The target was the cell division protein ZapA from Bacillota.

Target sequence: MNRVRIEVYGSRYVISTPEDESYVRGLAKSLDEQLRSLLENNSGLTLNDALVLCAINFEDAYKKSEASADHMRGQLTDYLEDAARARIELEESKREIERLTRQLELLEKGEHE

Starting minibinder sequence: MEEGVSRLLSILARHLRENKQMKKMFEEAERARQEYKEAMKRGDLEAAEKALIRYENLLADFKSFVDFVKEEEAKQ

Predicted starting complex, target first:
């Protein structure tokens, strides 16, 4: 557990987390920049308004990331089936090559007899 | 408050790392799949089998990772 001191829009926090300090400080810096941008570009927003908008934005990004992960998990099933088909295809090709090779060997022997 | 924030950070960070890793495994598996298809197209069965073994191994690792992620989510 790391105790990470961060500052966001002039307020200081201490976060206890197993995550790397540099990662957490990076998140705090990113949030600070987003809040400053919102408040500077929208004179009618309070800090609480800006925080709610940031929270909604992060919730949206999280849900989209979650949906992407679910999609990739579904694709894994398709990939497993594809690999099974590919294995059958390869084994069939190997058997055909062996068959043709034996036929050529027999023809060559007959040719030399 | 501090404890609540720590828990949310941990959940989010883990989820993003897991998603990034799944994306990487997906991309690697797709590359191996394409290598297999190219080798089969040109009739190079030795190269095709090497690519297929890699594809199969990547999918086994991907499946193990997916199962691990599901177990970790169930603990929450």
């Amino acid at each position: 557990m790391n105790r990470v001191r961060i500052e966001v829009y002039g307020s200081r926090y201490v976060i206890s987390t197993p995550e790397d300090e540099s990662y957490v400080r990076g998140l705090a810096k990113s949030l600070d920049e987003q809040l400053r941008s919102l408040l500077e570009n929208n004179s009618g927003l309070t800090l609480n308004d800006a925080l709610v908008l940031c929270a909604i934005n992060f919730e949206d990004a999280y849900k989209k990331s979650e949906a992407s992960a679910d999609h990739m998990r579904g694709q894994l099933t398709d990939y497993l089936e594809d690999a099974a088909r590919a294995r059958i295809e390869l084994e069939e090709s190997k058997r055909e090559i062996e068959r043709l090779t034996r036929q050529l060997e027999l023809l060559e022997k007959g040719e030399h007899e | 408050m501090e404890e609540g924030v720590s828990r949310l950070l941990s959940i989010l960070a883990r989820h993003l790392r897991e998603n990034k890793q799944m994306k990487k495994m997906f991309e690697e598996a797709e590359r191996a799949r394409q290598e297999y298809k190219e080798a089969m197209k040109r009739g190079d069965l030795e190269a095709a089998e090497k690519a297929l073994i890699r594809y199969e191994n990547l999918l086994a690792d991907f499946k193990s990772f997916v199962d691990f992620v599901k177990e970790e989510e169930a603990k929450q």

All structures and binding outcomes described here were predicted by computation, and none was measured.

The first design put aspartate in place of Glu30, in the binder's first helix. Predicted binding was essentially unchanged. Glutamate had hydrogen-bonded to the target's Tyr79, and aspartate kept that bond while also resting against the residue. Either acid could apparently reach this tyrosine, despite their different lengths. The starting sequence remained the baseline.

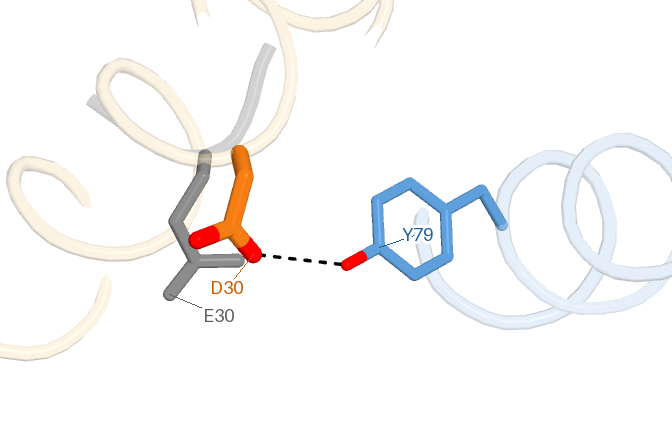
Aspartate in place of Glu30 beside the target's Tyr79, with the old side chain gray, the new one orange and target residues blue. Here and below, any dashes link polar atoms that lie close in one sampled model; some don't hold up in repeat predictions, and the text doesn't count them.

Phenylalanine in place of Tyr55, in the second helix, scored about level with the baseline and was not kept. The tyrosine had lain against the target's Tyr79 and Ala83, with hydrogen bonds to Asp82 and the Tyr79 backbone. Phenylalanine, which lacks the hydroxyl, kept the packing and lost both bonds, suggesting that they added little overall.

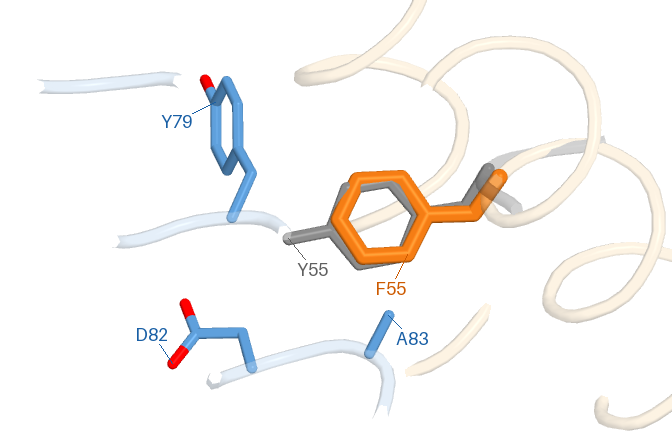
Phenylalanine in place of Tyr55, with the target's Tyr79, Asp82 and Ala83.

With alanine in place of Val66, farther along the second helix, predicted binding hardly moved. Valine had leaned on the target's Arg73 and Leu76, whereas alanine made no lasting contact. That small patch seemed dispensable, but removing it brought no gain, so valine stayed.

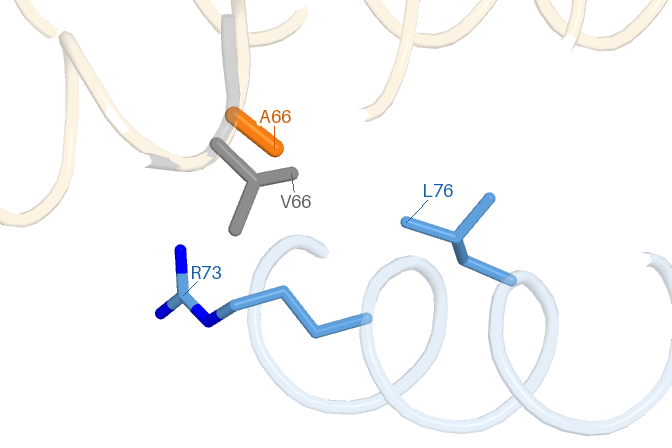
Alanine in place of Val66, with the target's Arg73 and Leu76.

The next design combined three substitutions in the first helix: threonine in place of Glu3, glycine in place of Ser6 and tyrosine in place of Lys37. The predicted effect was neutral, and none was carried forward. Position 3 had no stable target contact with either residue. Glycine gave up serine's hydrogen bond to the backbone of the target's Ser16, while the binder's Ser10 picked up contacts with Pro18 and Glu19. Tyr37 packed against and hydrogen-bonded to the target's Asp82, which lysine had not engaged. Gains and losses may have cancelled, or all may have been minor.

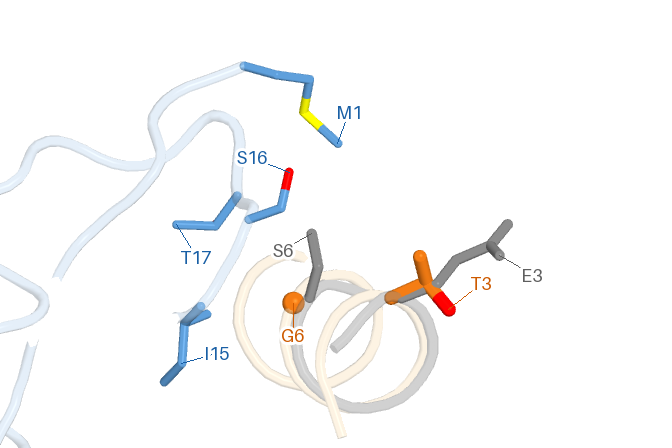
Glycine in place of Ser6 and threonine in place of Glu3, with the target's Met1, Ile15, Ser16 and Thr17.

Phenylalanine in place of His15, in the first helix, left predicted binding much as it was. Histidine had packed against the target's Tyr62 and Glu66 and hydrogen-bonded to Ser65. Phenylalanine touched all three but could not form the bond. The site appeared to accept a polar or a nonpolar ring, and histidine was retained.

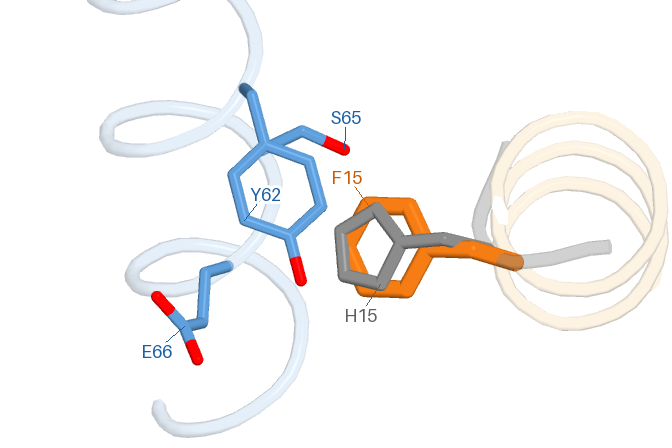
Phenylalanine in place of His15, with the target's Tyr62, Ser65 and Glu66.

Aspartate in place of Lys70, late in the second helix, also scored on a par with the baseline. Lysine had no regular partner on the target, and reversing the charge created a salt bridge to the target's Arg73. Exposed ion pairs compete with water, which may be why this one added nothing evident. The substitution was dropped.

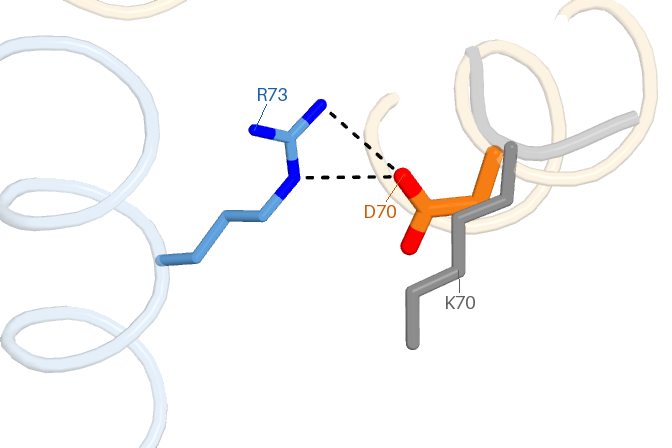
Aspartate in place of Lys70, with the target's Arg73.

Glycine in place of Ser6 was then tried alone, with no appreciable predicted effect. The hydrogen bond to the target's Ser16 backbone disappeared again, and glycine only grazed Ile15, Ser16 and Thr17 on that strand. The binder's Glu2 gained a backbone-to-backbone bond with Ser16 and its Ser10 met Pro18, but its His15 lost contacts with Ser65 and Glu66. This looked like an even exchange, and the baseline stood.

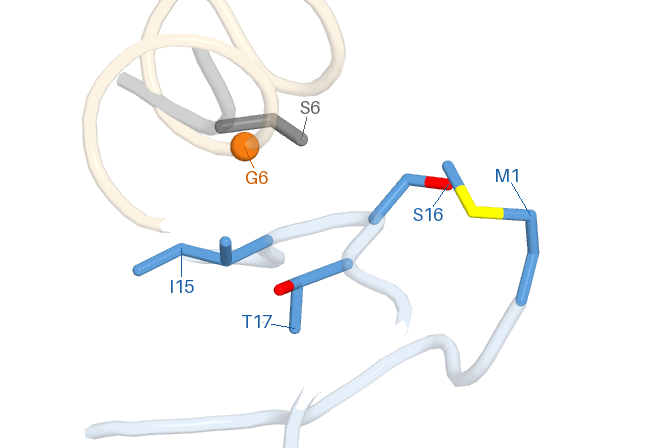
Glycine in place of Ser6, with the target's Met1, Ile15, Ser16 and Thr17.

Another design placed arginine in place of Lys20 and alanine in place of Phe26 in the first helix, with alanine in place of Leu59 in the second. Predicted binding was about the same, so all three were set aside. Neither residue at position 20 held on to the target. Phe26 had covered the target's Gln75 and Tyr79, whereas alanine made only a backbone hydrogen bond to Tyr79. Leu59 had packed against Tyr79 and Leu80, which alanine merely brushed. Losing two large hydrophobic side chains would usually be costly. New contacts elsewhere, including the binder's Phe62 with the target's Met72, may have compensated.

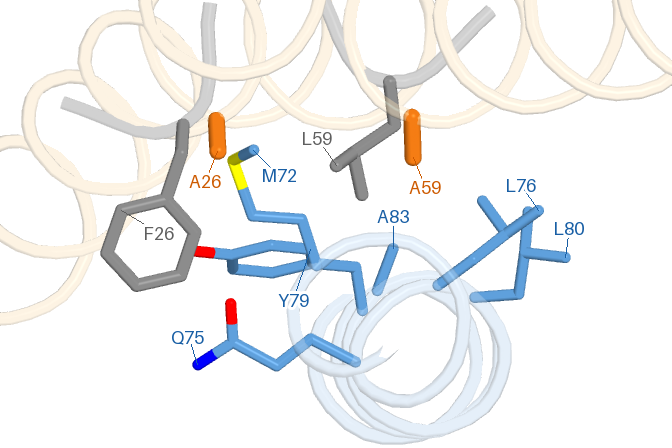
Alanines in place of Leu59 and Phe26, with the target's Met72, Gln75, Leu76, Tyr79, Leu80 and Ala83.

Glycine in place of Ser6, tyrosine in place of Phe26 and phenylalanine in place of Tyr55 came next, together. This design was predicted to improve binding and became the baseline. Tyr26 kept the earlier ring's contacts with the target's Gln75 and Tyr79 and added Met72. Gly6 and Phe55 shed their predecessors' hydrogen bonds as before. Elsewhere, the binder's Asn19 gained a bond to the target's Glu66, while its His15 lost contacts in that region. Since the substitutions at 6 and 55 had each been neutral alone, the broader packing of Tyr26 was a plausible contributor. It was never tested alone, however, so the gain belonged to the combination.

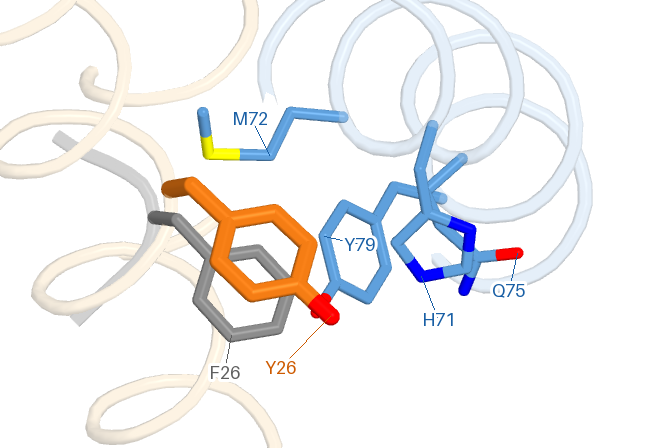
Tyrosine in place of Phe26, with the target's His71, Met72, Gln75 and Tyr79.

Against this baseline, glutamate in place of Arg54 in the second helix made no real difference to predicted binding and was not adopted. Neither side chain had a persistent target contact, which probably explained why even a charge reversal was tolerated.

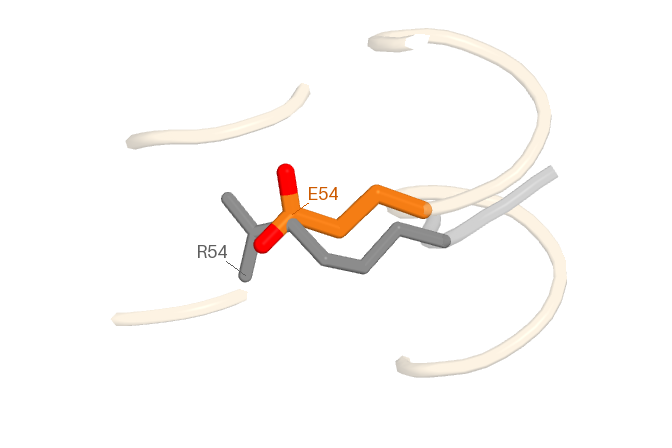
Glutamate in place of Arg54, with no target residue near enough to be drawn.

The following design had tyrosine in place of Arg7 in the first helix, plus leucine in place of both Ala48 and Phe62 in the second. It scored below the baseline and was discarded. Position 7 only skimmed the target's Ser16 either way. Leu48 packed against the target's Leu90, which alanine had scarcely reached, but the binder's Met40 lost that same partner and its Tyr36 lost hydrogen bonds to Glu89 and the Ala86 backbone. Phe62 had spanned the target's Met72 and Leu76, while leucine reached only Leu76. Crowding near Leu90 or thinner coverage of Met72 could have been responsible, but the substitutions were not separated.

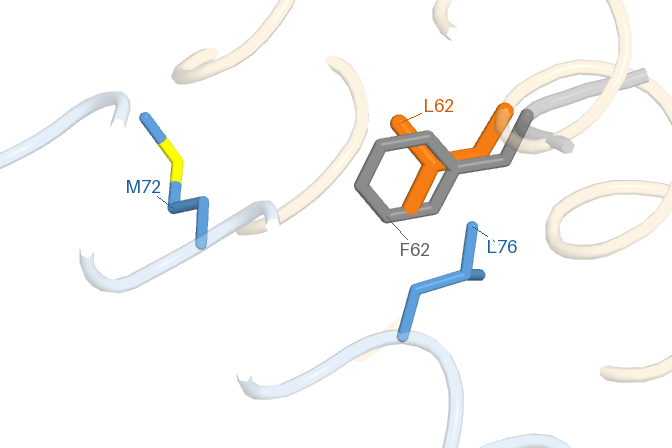
Leucine in place of Phe62, with the target's Met72 and Leu76.

For arginine in place of Glu73, near the end of the binder's second helix, the predicted effect was positive. Glutamate had made no sustained target contact, whereas arginine formed a salt bridge with the target's Glu66. The binder's Leu16, Asn19 and Lys63 also gained packing against Tyr62, Ala69 and Leu76, respectively, although its Met1 left Tyr13. A long, positive side chain facing an acid probably helped seat this part of the binder. This design became the baseline.

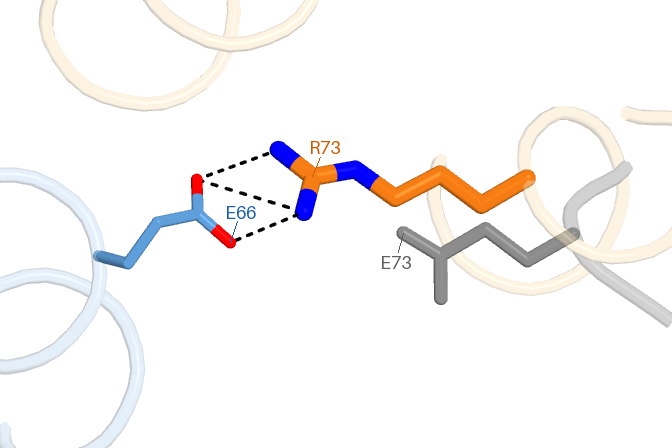
Arginine in place of the binder's Glu73, with the target's Glu66.

Lysine in place of Glu56, midway along the second helix, was predicted to impair binding severely. Glutamate had formed a salt bridge with the target's Arg87. Lysine lost it and lay against Leu76 instead, as the binder shifted on the target and its Glu2 lost contacts with Arg3, Val14 and Ser16. Turning attraction to Arg87 into repulsion likely upset the whole arrangement. Glu56 was kept.

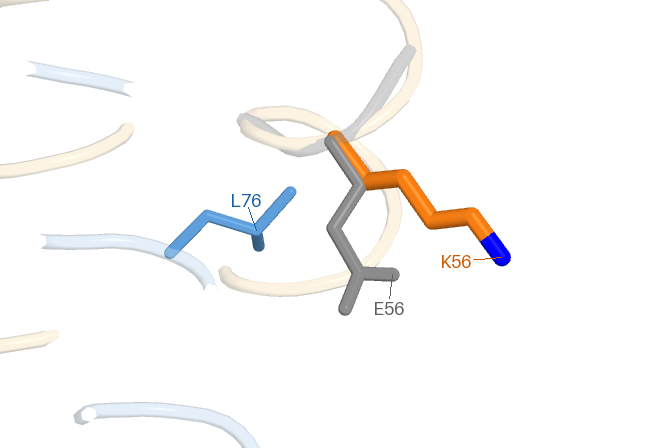
Lysine in place of Glu56, with the target's Leu76 and the old binder overlaid on the new pose.

Alanine in place of Leu12, in the first helix, left predicted binding roughly unchanged. Leucine had nestled against the target's Phe58 and Tyr62, while alanine made only glancing contact with Tyr62. The contacts did not explain why losing this hydrophobic packing cost so little. The baseline kept its leucine.

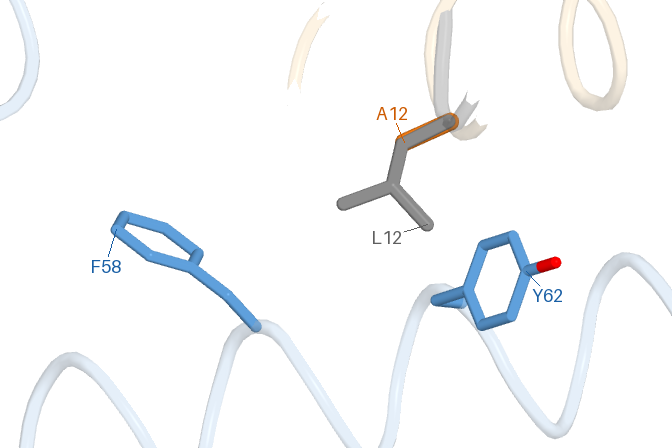
Alanine in place of Leu12, with the target's Phe58 and Tyr62.

Proline in place of Glu2, at the start of the first helix, scored close to the baseline and was not taken forward. Glutamate had made a salt bridge to the target's Arg3, packed along Val14, Ile15 and Ser16, and shared a backbone hydrogen bond with Ser16. Proline kept none of these, though the binder's Met1 and Ser10 gained contacts with Tyr13 and Glu19. Losing Glu2's contacts was therefore unlikely, by itself, to explain the large predicted drop with Lys56.

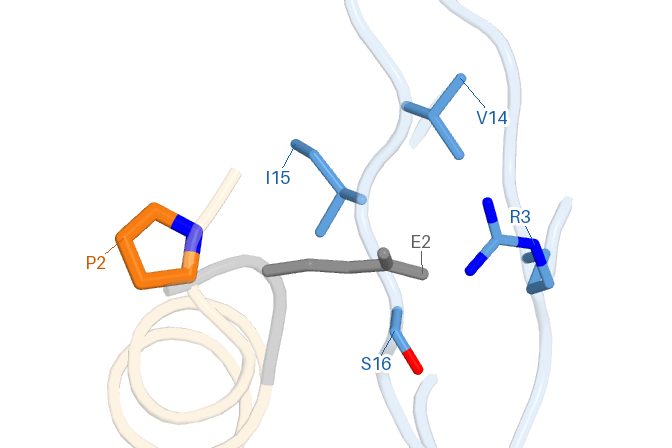
Proline in place of Glu2, with the target's Arg3, Val14, Ile15 and Ser16.

A further design carried glutamine in place of Glu2, arginine in place of Ala13 and leucine in place of Phe55. Predicted binding was largely unchanged, and the baseline held. Uncharged Gln2 lost the salt bridge and only just reached the target's Val14 and Ser16. Arg13, in the first helix, kept alanine's packing on the target's Glu19 and Tyr23 and added salt bridges to Glu19 and Asp20, but the binder's Arg17 lost its own bridge to Glu19. Leu55 touched only the target's Ala83, where the ring had also covered Tyr79 and Asp82. The new ion pairs may have offset these losses.

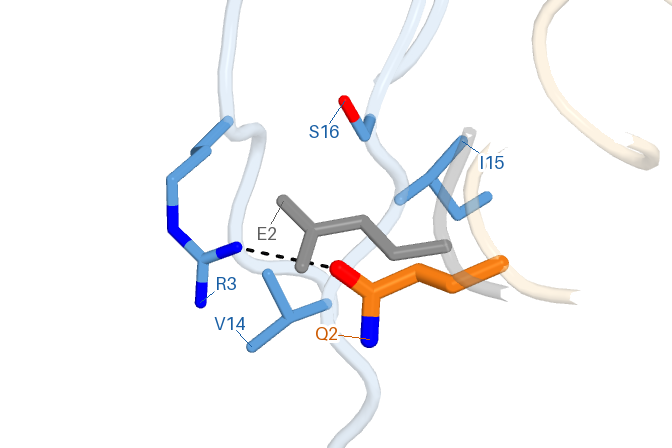
Glutamine in place of Glu2, with the target's Arg3, Val14, Ile15 and Ser16.

The best design overall carried Gly6, Tyr26, Phe55 and Arg73. It scored above the starting minibinder, with a confidently predicted interface.

Final sequence: MEEGVGRLLSILARHLRENKQMKKMYEEAERARQEYKEAMKRGDLEAAEKALIRFENLLADFKSFVDFVKEERAKQ

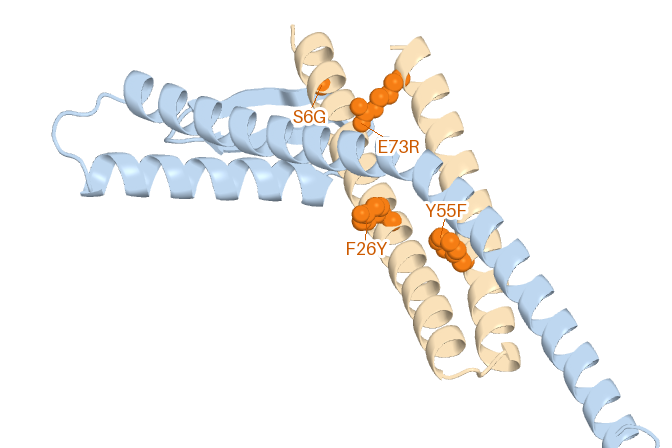
The final complex, with the target pale blue, the binder pale orange and side chains that differ from the start as orange spheres.

Against this target, the predictions favored matched charges at two sites: glutamate at binder position 56, facing the target's Arg87, and arginine at binder position 73, facing the target's Glu66. Between them, the best model laid aromatic rings at binder positions 26, 55 and 62 over the target's helical surface from Met72 to Ala83. Tyr26 was favored in company with Gly6 and Phe55, though smaller residues at 26 and 55 were tolerated in other combinations. Farther along, the binder's Met40, Leu45 and Leu52 surrounded the target's Leu90, supported by hydrogen bonds from binder Tyr36 and salt bridges from binder Glu49, but these five were never varied.

Binder positions 2, 12, 15, 30, 54, 66 and 70 accepted the substitutions tried with little predicted effect, so an added or lost contact did not always matter. The predictions argued most strongly against lysine at 56, and also against combining Tyr7, Leu48 and Leu62.